Mutations in a nanobody designed against a DUF739 family protein

Target, a DUF739 family protein from Actinomycetaceae (possibly a single domain): MTLCATVGHMETIGTGGFDNANTAIGSVLNQYLFECDITKTHFAQVLNANKSVLSRKLRGRVTWSATEIATAAAFLGLEPNDIMPTMQIDGGKVYWQPAPYKPGYARPRTDLLCPRKDSNLRPTA

Starting nanobody, numbered sequentially along the chain: EVQLVESGGGLVQAGGSLRLSCVASGITVSTASLAWYRQPPGNERDWVATIRGDKTQYADSVKGRFTVSRDNAKNTLYLQMNSLEPEDTATYYCWDFGNQIWGQGTLVTVSS

All structures and outcomes are computed, not measured, with binding judged from the modelled interface.

1. The first variant changes nanobody Gln100 to Trp's more flexible counterpart, arginine (Gln100 to Arg), in CDR3. The glutamine hydrogen-bonds to target Gln97 and the backbone of Pro98 and Ala99, and rests against Pro98. The variant ranks better and becomes the parent sequence. Arginine keeps the Pro98 hydrogen bond and lies along target Gln97, Pro98 and Pro100, so wider packing may outweigh the lost polar contacts.

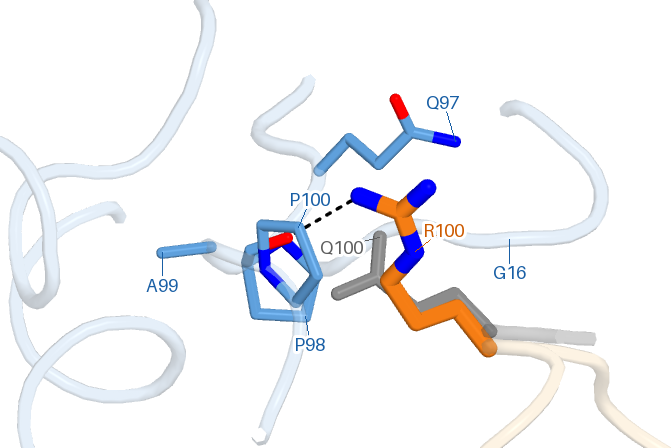
Gln100 to Arg beside target Gln97 to Pro100, with the old side chain gray, the new one orange and target residues blue. In every panel, a dashed line is a polar contact in that particular model; the text counts only contacts that most of the models share.

2. Lys55 to Arg, in CDR2, accompanies Arg100 to Met. The lysine contacts target Phe34 and forms a salt bridge with Asp37, while Arg100 covers target Gln97, Pro98 and Pro100. Predicted affinity is much lower. The complex cannot be modelled reliably, and neither mutation can be singled out.

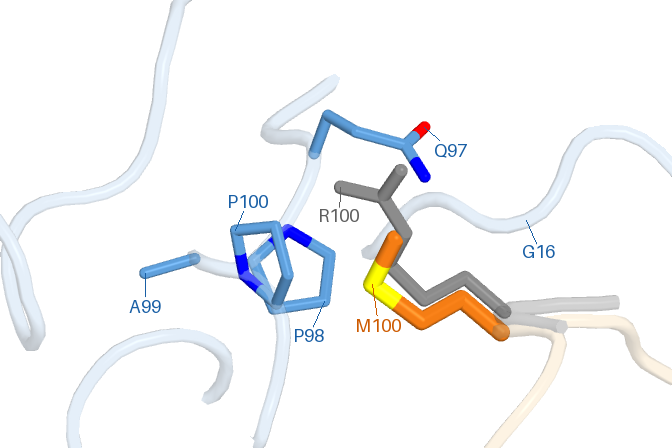
Arg100 to Met, with target Gly16 and Gln97 to Pro100.

3. Lys55 to Trp is paired with Gln57 to Ser. Both original residues touch target Phe34; the lysine also pairs with Asp37, and the glutamine hydrogen-bonds to Asn30. This variant comes out far behind in the prediction, with an uncertain binding mode. Tryptophan cannot form the salt bridge, which is one possible cause.

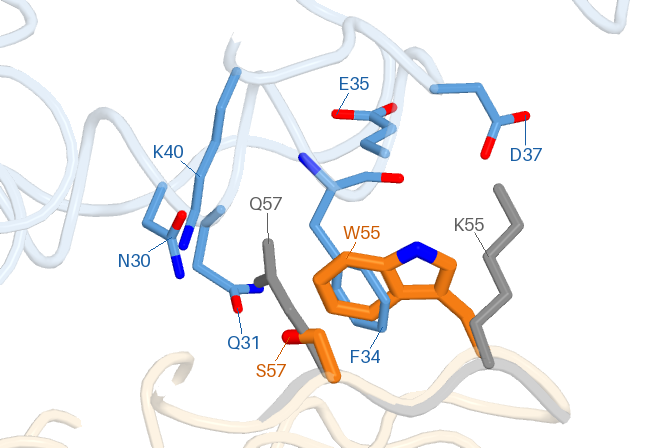
Lys55 to Trp and Gln57 to Ser overlaid on the parent pose, near target Asn30, Phe34 and Asp37.

4. Ile101 to Arg replaces a CDR3 residue that only grazes target Thr15. Predicted affinity is higher, and the mutation is carried forward. The arginine makes no lasting target contact, although nanobody Lys55 gains a hydrogen bond to the backbone of target Phe34. Local contacts do not explain the gain.

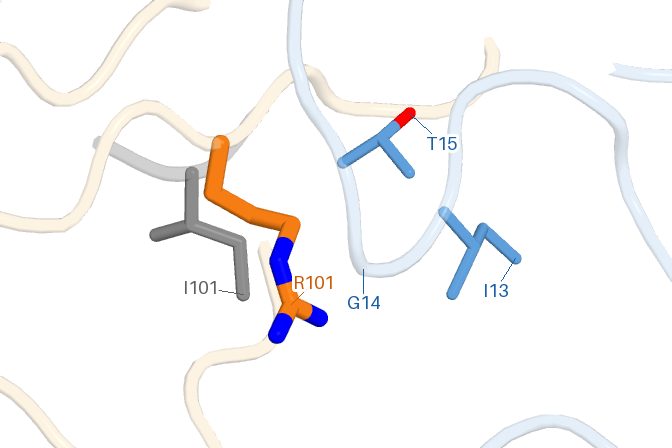
Ile101 to Arg, with target Ile13, Gly14 and Thr15.

5. Gly98 to Glu and Arg100 to Leu both alter CDR3. The glycine has no stable contact, whereas the arginine lies along target Gln97, Pro98 and Pro100. The variant comes out ahead in the prediction and becomes the parent sequence. Leucine retains that packing, and glutamate reaches target Tyr101 and Pro103. Nanobody Ser33 now touches target Tyr101, Phe97 forms a backbone hydrogen bond with it, and Arg52 contacts target Glu35. Engaging more of the proline-rich loop probably helps, though the credit cannot be divided between the mutations.

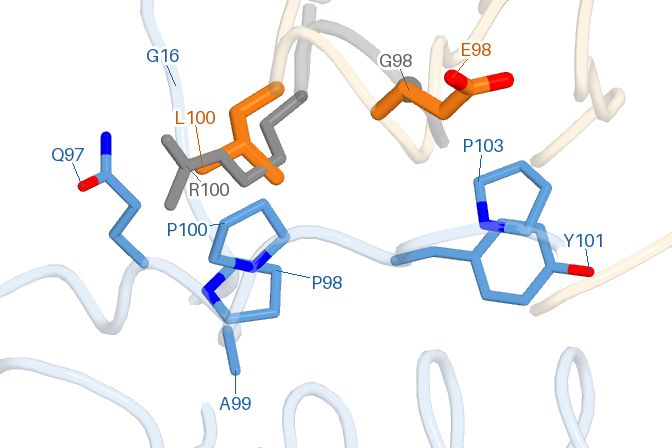
Gly98 to Glu and Arg100 to Leu along target Gln97 to Tyr101 and Pro103.

6. Thr50 to Tyr and Lys55 to Phe introduce aromatic rings into CDR2. Both original residues contact target Phe34, and the lysine also bonds to Asp37 and the backbone of Phe34 and Glu35. The pair ranks much worse and yields no dependable model. Crowding around Phe34 or loss of the lysine's charged group could be responsible.

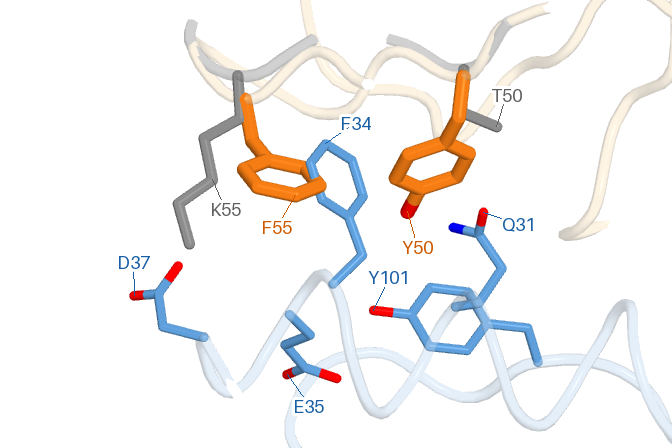
Thr50 to Tyr and Lys55 to Phe overlaid on the parent pose, near target Phe34, Glu35 and Asp37.

7. Thr56 to Ser is combined with Phe97 to Tyr. The threonine just brushes target Phe34; the phenylalanine contacts target Ser27, Gln31 and Tyr101, bonding backbone to backbone with the last. Predicted affinity is essentially unchanged, and the parent sequence stays. Both replacements preserve these contacts, although nanobody Gln57 loses its hydrogen bond to target Asn30. The added hydroxyl apparently finds no useful partner.

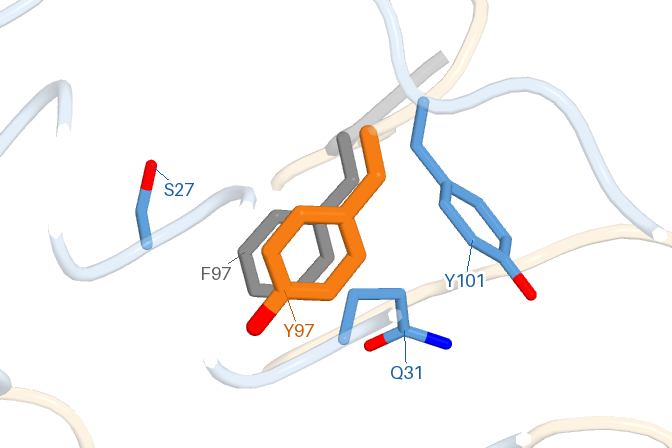
Phe97 to Tyr, with target Ser27, Gln31 and Tyr101.

8. Arg52 to Asp joins Phe97 to Leu. The arginine touches target Glu35 and hydrogen-bonds to Tyr101, while the phenylalanine lies against target Ser27, Gln31 and Tyr101. In the prediction the variant falls far behind, and its placement is unreliable. A negative charge near Glu35 may be repelled, but the leucine could also contribute.

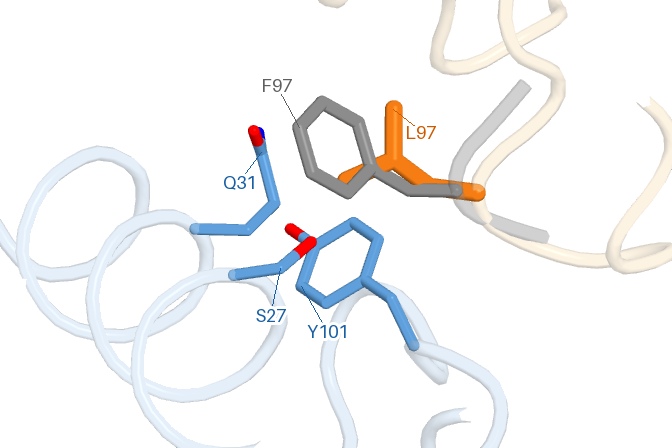
Phe97 to Leu, with target Ser27, Gln31 and Tyr101.

9. Glu98 to Asp shortens a side chain that rests on target Tyr101 and Pro103. Predicted affinity drops sharply. Aspartate hardly reaches Tyr101, and nanobody Ser33 and Phe97 lose their contacts with that residue, including the backbone hydrogen bond. Since the charge is the same, length is probably what matters.

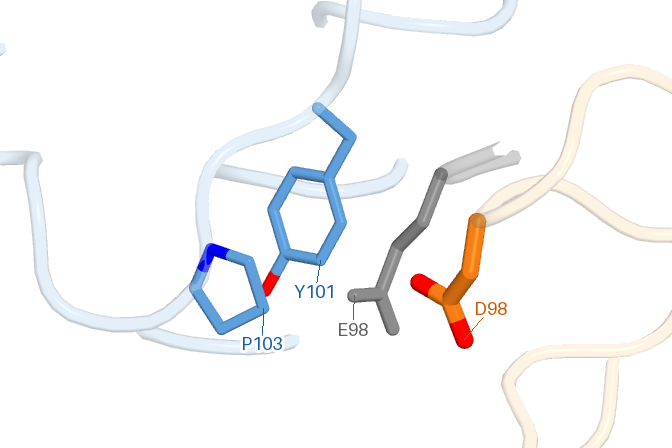
Glu98 to Asp, with target Tyr101 and Pro103.

10. Trp95 to Phe is made together with Arg101 to Asn. The tryptophan contacts target Gly16, Phe18 and Pro98; the arginine only skims Thr15. The result ranks far worse, without a trustworthy model of the complex. A smaller ring may fail to span the two target loops, though that mutation is not tested alone.

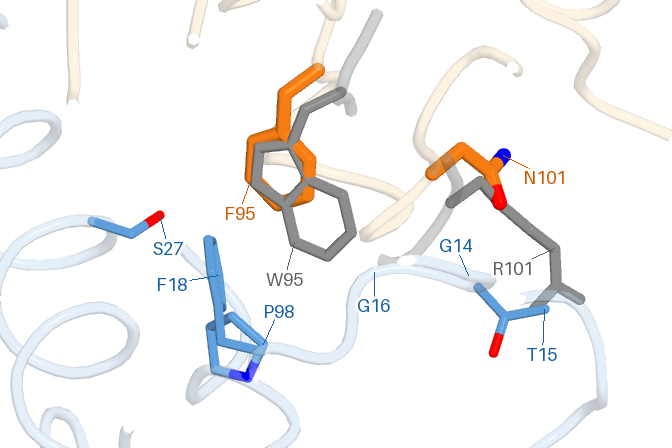
Trp95 to Phe and Arg101 to Asn, with target Thr15, Gly16, Phe18 and Pro98.

11. Gln57 to Ala is paired with Phe97 to Pro. The glutamine touches target Phe34 and hydrogen-bonds to Asn30, and the phenylalanine contacts target Ser27, Gln31 and Tyr101. This variant ranks better, and both mutations enter the parent sequence. Alanine still meets Phe34, while proline keeps Gln31, Tyr101 and the backbone hydrogen bond. The Asn30 and Ser27 contacts are lost, so contacts alone do not explain the gain; proline may hold CDR3 in a favorable shape.

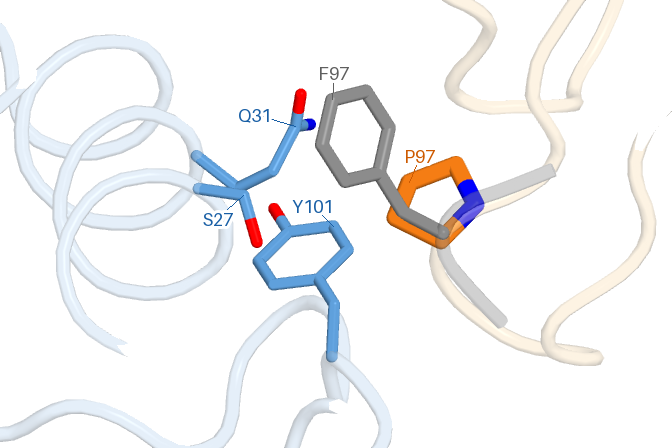
Phe97 to Pro, with target Ser27, Gln31 and Tyr101.

12. Leu100 to Tyr enlarges the side chain lying on target Gln97, Pro98 and Pro100. Predicted affinity is far lower. Tyrosine misses Pro100, and nanobody Ser33 trades its contact with target Tyr101 for a hydrogen bond to Gln31. The rigid ring seems to fit this stretch less well than leucine.

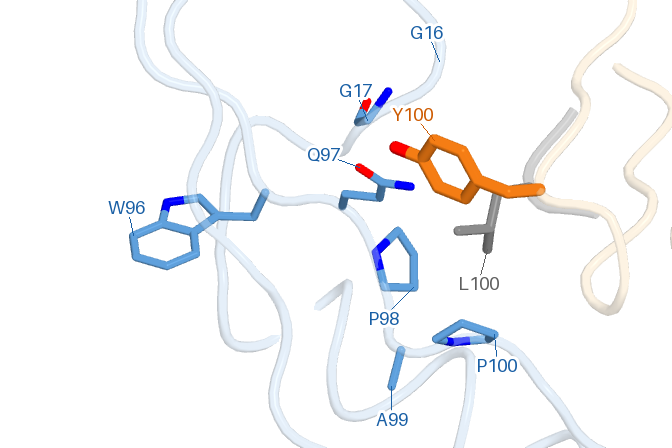
Leu100 to Tyr, with target Gly16, Gly17 and Trp96 to Pro100.

13. Lys55 to Arg is combined with Glu98 to Asp. The lysine engages target Phe34, Glu35 and Asp37, and the glutamate now touches only target Pro103. The variant comes out well behind in the prediction. Arginine keeps the salt bridge but loses the hydrogen bond to the Glu35 backbone, and aspartate still touches Pro103. These small differences hardly explain the drop, but Glu98 to Asp is already costly alone in variant 9, so arginine need not be the cause.

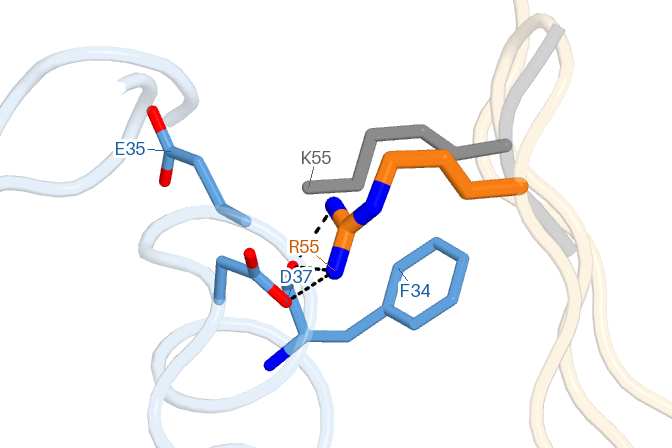
Lys55 to Arg, with target Phe34, Glu35 and Asp37.

14. Arg101 to Ile restores the starting residue where arginine has no persistent target contact. The ranking is about level, and arginine is retained. Isoleucine makes no lasting contact either, suggesting that the benefit in variant 4 depends on the surrounding sequence.

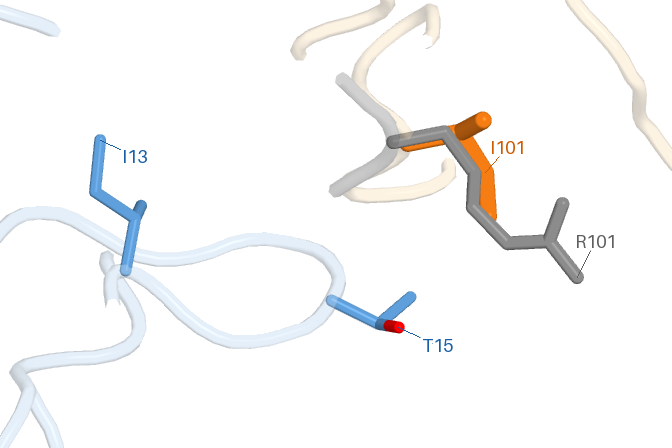
Arg101 to Ile, with target Ile13 and Thr15.

15. Leu100 to Phe again replaces the leucine covering target Gln97, Pro98 and Pro100. It ranks much worse than the parent sequence. Like tyrosine, phenylalanine loses Pro100, which points to the ring rather than the hydroxyl as the likely problem in variant 12.

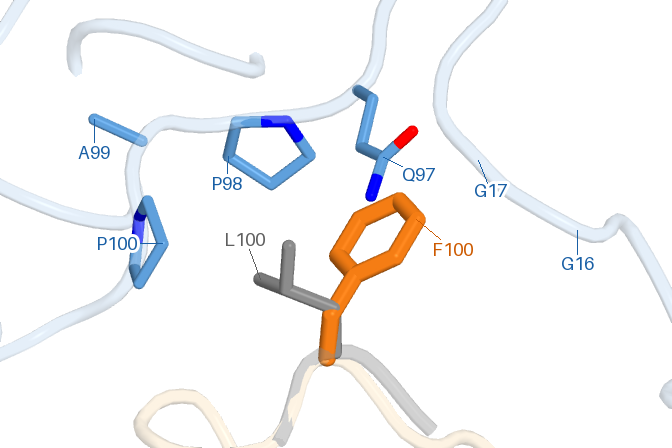
Leu100 to Phe, with target Gly16, Gly17 and Gln97 to Pro100.

16. Ala57 to Ser adds a hydroxyl to a residue touching target Phe34. Predicted affinity holds about steady, and alanine stays. Serine makes the same contact, so either small residue appears acceptable, and suspicion in variant 3 falls more on the tryptophan.

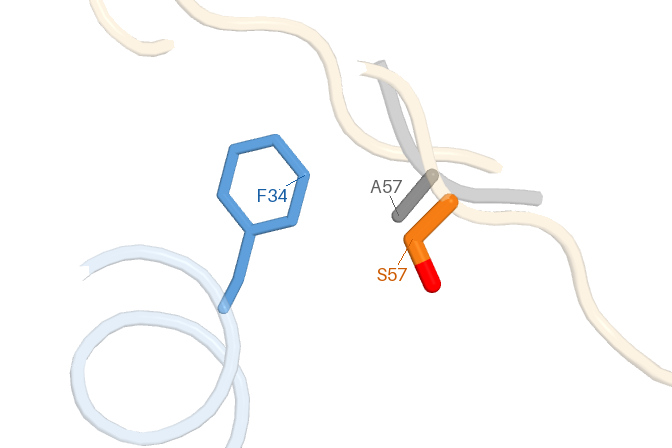
Ala57 to Ser, with target Phe34.

17. Arg52 to His accompanies Leu100 to Thr. The arginine rests against target Phe34, and the leucine against target Gln97, Pro98 and Pro100. The variant ranks worse and is not kept. Histidine still touches Phe34; threonine hydrogen-bonds to Gln97 and retains Pro100 but loses Pro98. In the framework, Arg45 and Gln104 gain contacts around target Thr15, while Trp102 loses its packing against target Gly16. Poorer coverage of Pro98 may contribute, though the two mutations are not separated.

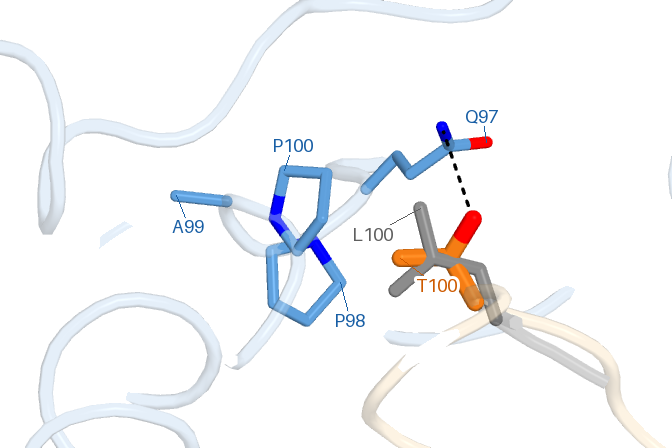
Leu100 to Thr, with target Gln97 to Pro100.

The best design is variant 11, which carries Gln57 to Ala, Phe97 to Pro, Gly98 to Glu, Gln100 to Leu and Ile101 to Arg. It ranks far better than the starting nanobody, and its interface is predicted with confidence.

Final sequence: EVQLVESGGGLVQAGGSLRLSCVASGITVSTASLAWYRQPPGNERDWVATIRGDKTAYADSVKGRFTVSRDNAKNTLYLQMNSLEPEDTATYYCWDPENLRWGQGTLVTVSS

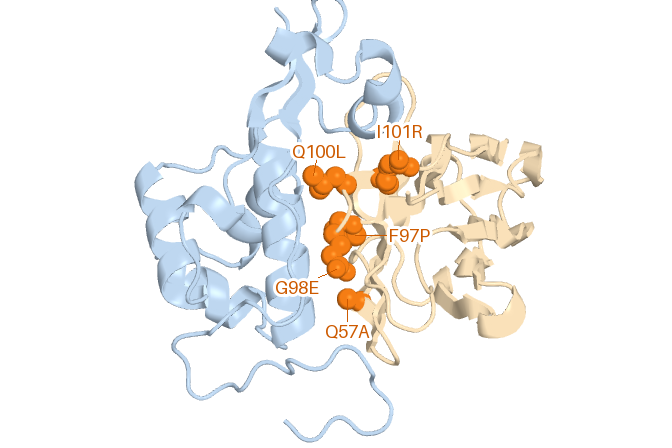
The final complex, with the target pale blue, the nanobody pale orange and side chains that differ from the start as orange spheres.

The predictions favor a CDR3 that follows the target's proline-rich stretch from Gln97 to Pro103. Nanobody position 100 suits a nonaromatic side chain, such as leucine, that covers both target prolines 98 and 100. Position 98 prefers the reach of glutamate, and position 97 accepts proline or an aromatic residue with a backbone hydrogen bond to target Tyr101. Position 101 has no consistent preference between arginine and isoleucine.

Around the target's helical Phe34, the models favor keeping Thr50, Arg52 and a small residue at 57, with Lys55 pairing with target Asp37. Nanobody Trp95, Trp102 and Tyr37 supply aromatic packing against target Pro98, Gly16 and Phe18, while Glu44 and Asp46 form salt bridges with target Arg61 and Arg59; of these, only Trp95 is varied. The clearest things to avoid in the predictions are tyrosine or phenylalanine at 100 and aspartate at 98. Replacing Lys55, Arg52, Thr50 or Trp95 also looks unfavorable, although that evidence comes only from paired mutations.